# Shaping a nanobody against 5-formyltetrahydrofolate cyclo-ligase

The target is 5-formyltetrahydrofolate cyclo-ligase, an enzyme of folate metabolism, from a Nitrospirota bacterium. The site is a patch of loops and strands bordered by helices, offering hydrophobic side chains, exposed backbone and a few charges.

Target sequence: MTGDIDIKERKKRLRKEIIDKRNNLSITERFDASKRIKDTLYSLPEFKDAKRVHFFVSFGSEVITSEMIKDAIKMGKSVVVPFVDREKKELRLSEIKDFFKELEAGYWGILEPKKEYRREASIDDVDLMVMPGVAFDEKGHRLGYGMAFYDKLLSSRKRNMPLIAIAFDMQVVDDVPCERHDILIDKVVTEKRVIDVKEGLKAKG

Starting nanobody: DVQLQASGGGSVQAGGSLRLSCVASQNLSGLKTVGWYRQVPGSQRERVALIYGYIPEYAGSVEGRFTISRDNAKNSIYLQMNNLKPEDSAVYYCRAAGKGSYWGQGTQVTVSS

The predicted pose of the binder on its target:
Amino acid sequence: MTGDIDIKERKKRLRKEIIDKRNNLSITERFDASKRIKDTLYSLPEFKDAKRVHFFVSFGSEVITSEMIKDAIKMGKSVVVPFVDREKKELRLSEIKDFFKELEAGYWGILEPKKEYRREASIDDVDLMVMPGVAFDEKGHRLGYGMAFYDKLLSSRKRNMPLIAIAFDMQVVDDVPCERHDILIDKVVTEKRVIDVKEGLKAKG
Amino acid sequence: DVQLQASGGGSVQAGGSLRLSCVASQNLSGLKTVGWYRQVPGSQRERVALIYGYIPEYAGSVEGRFTISRDNAKNSIYLQMNNLKPEDSAVYYCRAAGKGSYWGQGTQVTVSS
């Protein structure tokens, strides 16, 4: 049996395990953890220095980003969020200026910019990508939802910017099944810690 | 395919309360985003409340007065409207979204001064 087949099955199993655990967090636990994650993210130089920040708009049991988005707009940052191009099956980015007014439920019930408020933005104009995912490890690997949306979006960039994942600490595992060319996350912020992938790689080296 | 049936509208004096109900034809658990919208004739339909990722959100004009809730066991979405004002008069629509987007028919709310 080849390692590629084993990797796909290991990814599927890990996704289910982590999503099931995340779904079992109470709403109070999610609010409290998401507040701590926001405070930590906001304290990082990557956030403080960024003029334009990408946030995913949370769905399901993810870290809650609505207050992060609202407060970043209030601070005067340019906030971009994704929407799905259903024909090309890829993410595109749009600046929003008002979370409640400008977002509407779209693909999969995820909030996306309404057509009348779309201010399309290039990935190359983003100073910080706040990254979602199902699972992360301390080597910077990220397990997504299996749709490859962010991998495709990031592959099109002409310059690098910090990729900081936000996740509940229980989403950090020992090893994420990975492929050689996967995009690496620079930092993972949880309610308990900041994992700096560069510092971890130095410790090994 | 989900069908939504909205009810609970009516006439009320300013300062009064109404509770809108919206019953779905099938299990709501797969529809992660639910909301209430209102429309005054000649205007675009506007969202007044939603539940997204288990979190309620409100338009500023209704915050503190309206409460959205859902009961998945009863396949229902509710809007409790307190301290009603004449400017709250509108046709109210419920919506549920996930894989697909579904609207209820309107229910009229009229608030007299």

Numbering runs sequentially along each chain, without an antibody scheme, and residues belong to the binder unless marked as the target's. All structures and effects on binding come from computation, with nothing measured. Each candidate is made from, and compared with, the baseline: the best design so far.

## CDR2 and the target's central loop

With Y52N/R95E, predicted affinity is lower. In CDR2, Y52 packs against target V57, S58 and L111 and hydrogen bonds to the backbone of the first two. Asparagine keeps only the S58 bond and L111 packing. In CDR3, R95 forms a salt bridge with target E104 and bonds to the target's A105 backbone, while glutamate holds no stable contact. Framework residues Y37 and R47 also lose E104. Charge repulsion is plausible, though either swap could contribute.

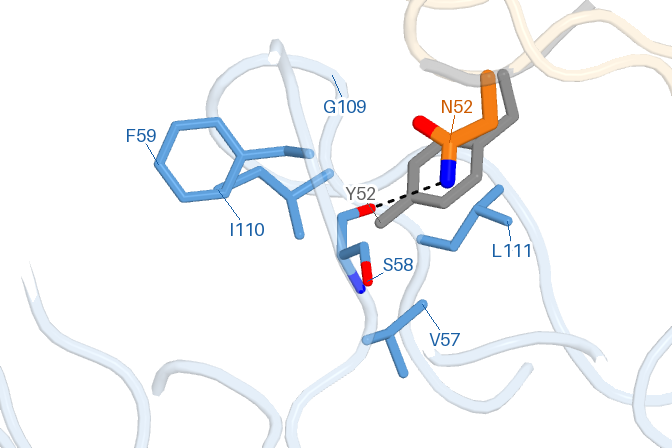
Y52N near target V57, S58 and L111, with the old side chain gray, the new one orange and target residues blue. In every panel, a dashed line is a polar contact in that particular model; the text counts only contacts that most of the models share.

Y52A/K99P ranks about the same as the baseline and is not kept. Alanine retains only the packing on target L111. In CDR3, K99 grazes target W108, whereas proline rests against target Y107. The new contact might offset the loss, but the pair cannot establish that.

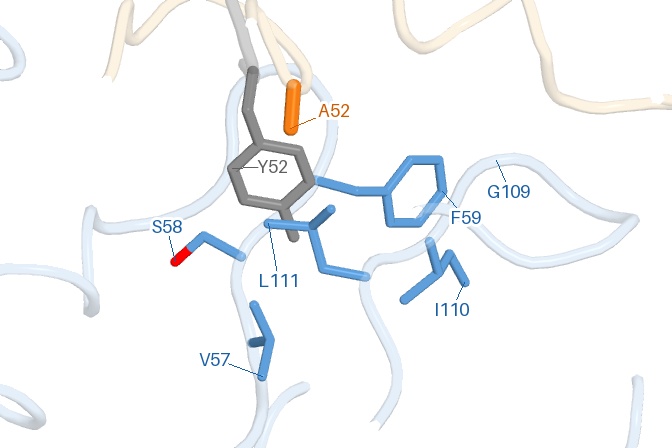
Y52A beside target V57, S58 and L111.

Y52F alone is predicted to impair binding. The ring packs against target S58, F99 and L111, but the backbone hydrogen bonds disappear with the hydroxyl. A bulky group here may need a polar tip to satisfy the nearby backbone, a demand that small alanine might escape.

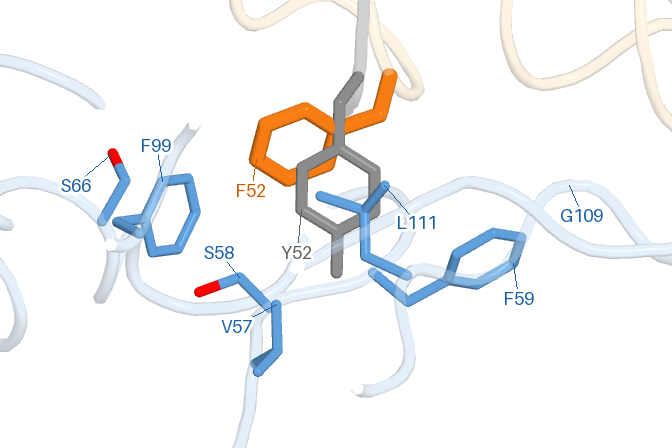
Y52F among target S58, F99 and L111.

Predicted affinity falls sharply with Y52D/E57Y. In the baseline, CDR2's E57 forms a salt bridge with target K70 and packs on target F100, while lying close to the like charge of target E67. The candidate cannot be placed reliably, so there are no new contacts to interpret.

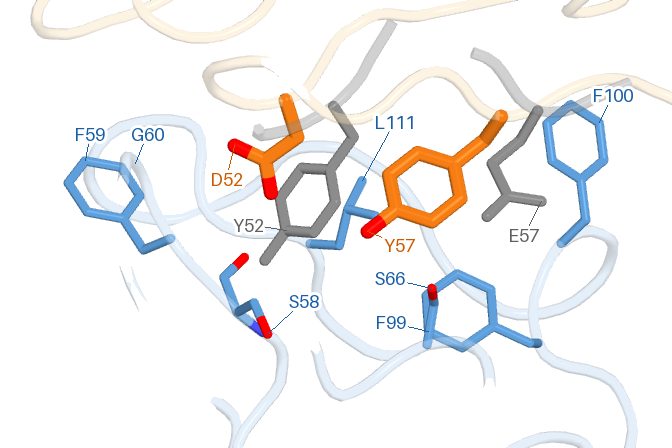
Y52D/E57Y with target S58, F99, F100 and L111.

Y52K/E57T ranks far worse, also without a trustworthy binding geometry. Both this pair and the previous one put a charge where Y52 meets hydrophobic side chains. That could be costly, but both also change position 57.

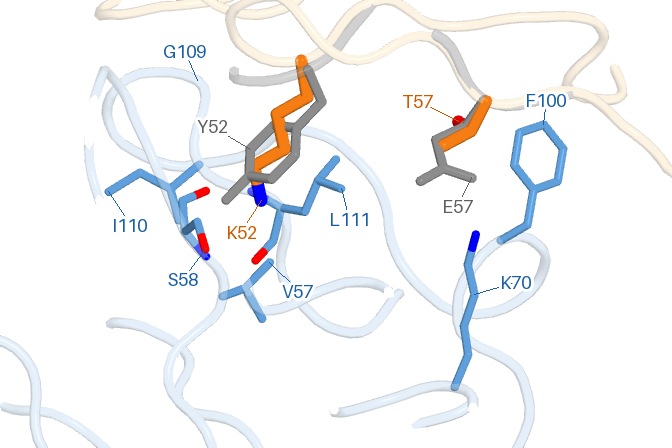
Y52K/E57T laid onto the baseline's pose, near target S58, K70, F100 and L111.

For S29L/Y52F, predicted affinity is lower. Position 29 in CDR1 makes no lasting contact as serine or leucine. F52 again packs without hydrogen bonding, so the result resembles Y52F alone.

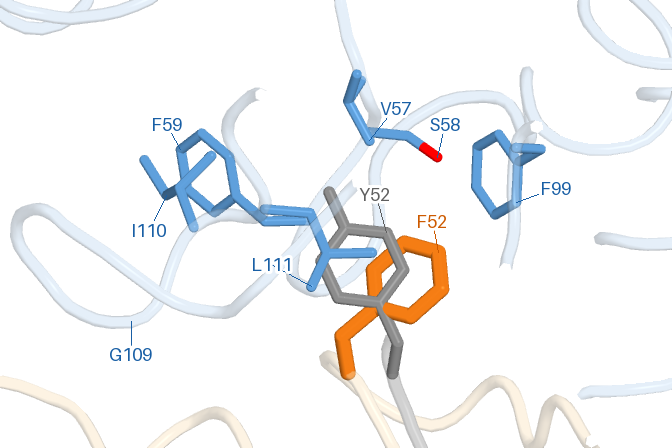
Y52F near target S58, F99 and L111.

## CDR3 along the target's strands

R95K/G98E is predicted to impair binding. Lysine preserves the positive charge but holds neither target E104 nor A105, and Y37 stops packing on E104. Position 98 keeps its backbone hydrogen bond to target G109. The lost contacts suggest that arginine's reach and broad hydrogen-bonding head matter, although G98E is not tested separately.

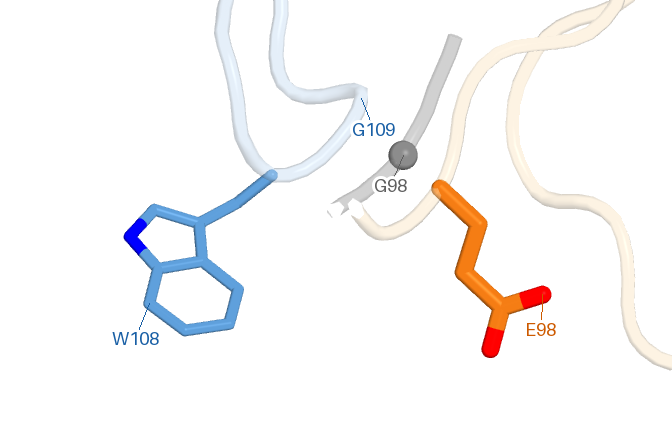
G98E beside target W108 and G109.

## CDR2 between the helices and the aromatic patch

With E57Y alone, predicted affinity rises. Tyrosine gives up the salt bridge to target K70, but hydrogen bonds to target S66 and packs against target S66, K70, F99 and F100. Y52 also shifts a backbone bond from target V57 to L111. An aromatic ring probably suits these phenylalanines better than an acid, and it removes the like charge near target E67. This result points to Y52D as the likely problem in the earlier pair. E57Y joins the baseline.

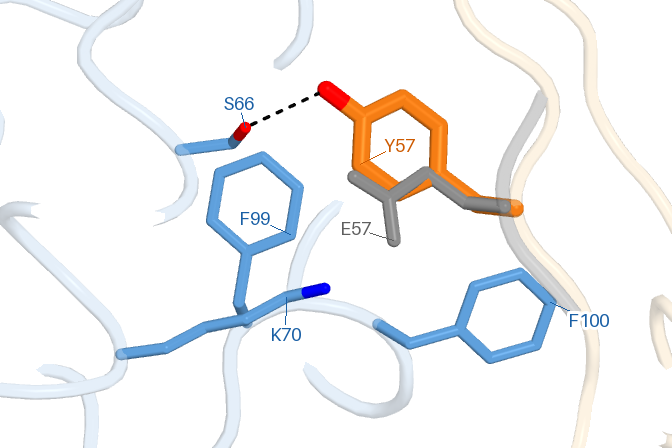
E57Y against target S66, K70, F99 and F100.

G53A/Y54G ranks higher, and both CDR2 swaps carry forward. Position 53 keeps its backbone hydrogen bond to target R30. Y54 only brushes target I27, R30 and G60, and glycine just skims I27, while neighbouring I55 gains packing on I27. Removing a little-used ring may let the loop settle, but neither swap can take sole credit.

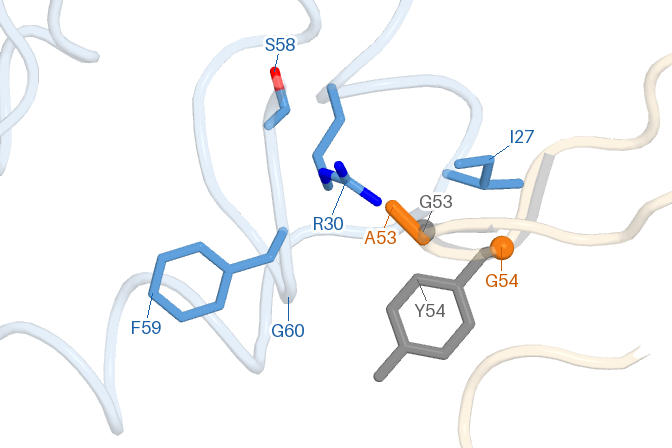
G53A/Y54G near target I27, R30 and G60.

Y52M makes predicted affinity fall steeply. Methionine still packs on target V57 and L111, but loses the packing on target S58 and I110 and the bonds to the target's S58 and L111 backbone. Like phenylalanine, it supplies bulk without a hydrogen bond donor, which appears to suit this spot poorly.

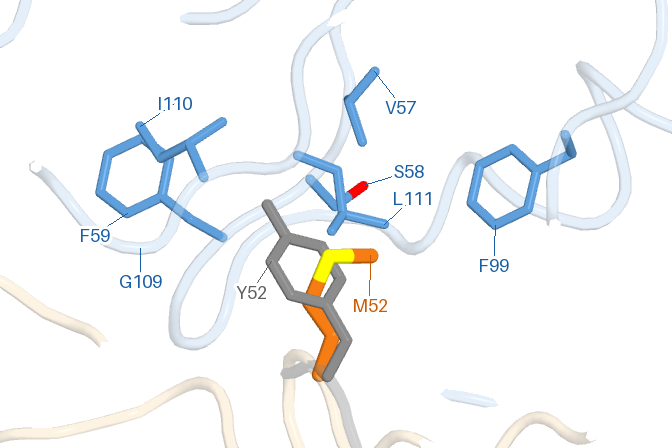
Y52M among target V57, S58, I110 and L111.

## The target's strands and the binder's position 58

T33D/Y58H ranks far lower. In the baseline, CDR1's T33 packs on target A105 and bonds to the target's G109 backbone, while CDR2's Y58 has only glancing contact with target F100. No reliable arrangement emerges for the candidate. Aspartate may fit poorly in threonine's close-packed place, but the cause remains unresolved.

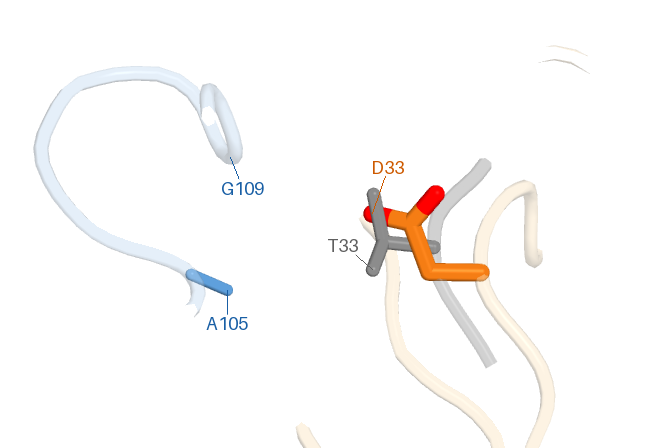
T33D beside target A105 and G109.

Predicted affinity is much lower for Y58N/R95N. Position 58 remains marginal to target F100. The short, neutral N95 loses target E104 and A105, and Y37 and R47 again let go of E104. Every replacement of R95 has come with weaker E104 contacts from its neighbours, suggesting that arginine organizes this cluster, though each came with another swap.

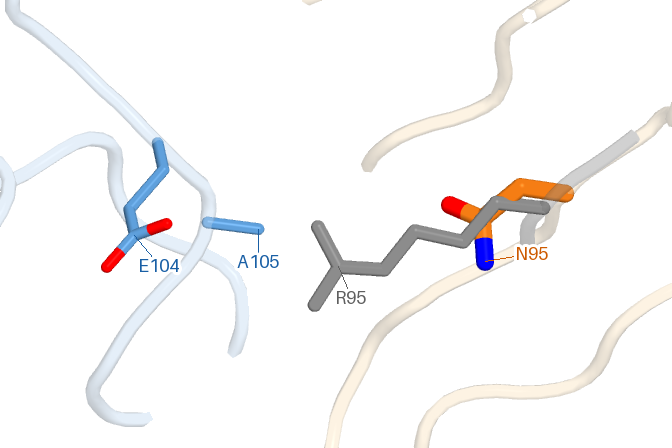
R95N near target E104 and A105.

## The loops around the central contacts

K32N/A53Y is predicted to improve binding and becomes the baseline. CDR1's position 32 has no persistent contact before or after. Y53 exchanges the backbone bond to target R30 for packing on target F59 and G60, while Y52 loses its packing on target V57. A ring lying over a phenylalanine and a glycine's exposed backbone is a plausible gain, but K32N may contribute indirectly.

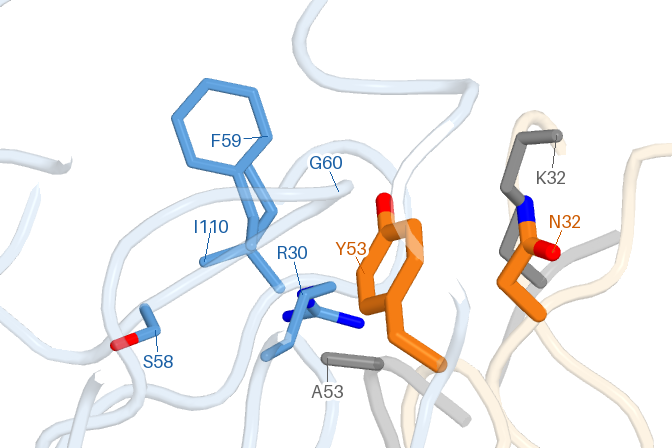
K32N/A53Y with target R30, F59 and G60.

K99P alone leaves predicted affinity essentially unchanged, so the baseline stands. K99 has no stable partner here, whereas proline packs on target Y107 and W108. G100 gains a backbone bond to target Y107 as G98 loses its bond to target G109. The gains and losses appear to cancel.

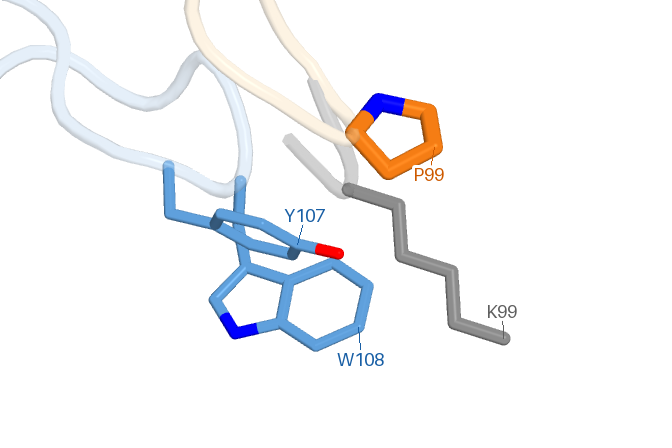
K99P against target Y107 and W108.

Y53A/I55V ranks worse. Alanine regains the bond to target R30 and still packs on target F59 and G60. Valine keeps I55's contact with target I64 and adds target F31. These contacts do not explain the drop, although the smaller side chains may bury less surface.

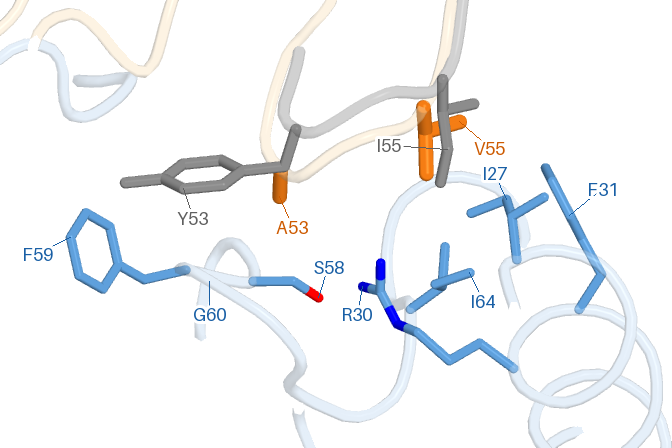
Y53A/I55V near target R30, F31, F59, G60 and I64.

With Y57G/Y58W, predicted affinity falls. Glycine loses the hydrogen bond to target S66 and the packing on target S66, F99 and F100, and W58 stays as peripheral as tyrosine. L50 in CDR2 shifts from target L111 to F100, and G98 loses its bond to target G109. Losing the ring at 57 is the likeliest cause, given the effect of E57Y alone.

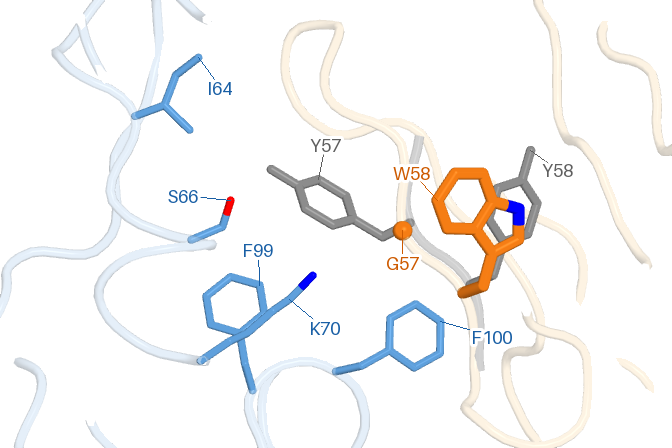
Y57G/Y58W near target S66, F99 and F100.

## What this target wants from a binder

The best design carries K32N/G53Y/Y54G/E57Y. It ranks far higher than the start, and its interface is predicted with confidence.

Final sequence: DVQLQASGGGSVQAGGSLRLSCVASQNLSGLNTVGWYRQVPGSQRERVALIYYGIPYYAGSVEGRFTISRDNAKNSIYLQMNNLKPEDSAVYYCRAAGKGSYWGQGTQVTVSS

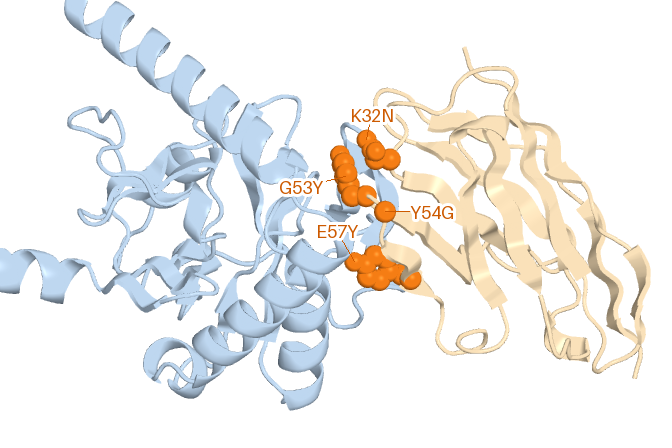
The final complex, with the target pale blue, the binder pale orange and side chains that differ from the start as orange spheres.

The predictions favor an aromatic CDR2. Tyrosine at 57 covers target F99 and F100 while bonding to target S66, and is the only swap shown to help on its own. Tyrosine at 52 combines packing with bonds to the target's S58 and L111 backbone. Tyrosine at 53, over target F59 and G60, and glycine at 54 are supported only as members of pairs. Hydrophobic L50 and I55 meet target L111 and I64.

Beside this patch, the predictions favor keeping arginine at 95, with Y37 and R47, around target E104. T33's small polar side chain and G98's backbone hold target G109.

They disfavor phenylalanine or methionine at 52, although alanine is tolerated alongside K99P. With the uncertainty of paired swaps, they also argue against a charge at 52, an acid at 33, glycine at 57 and replacing R95, even with lysine.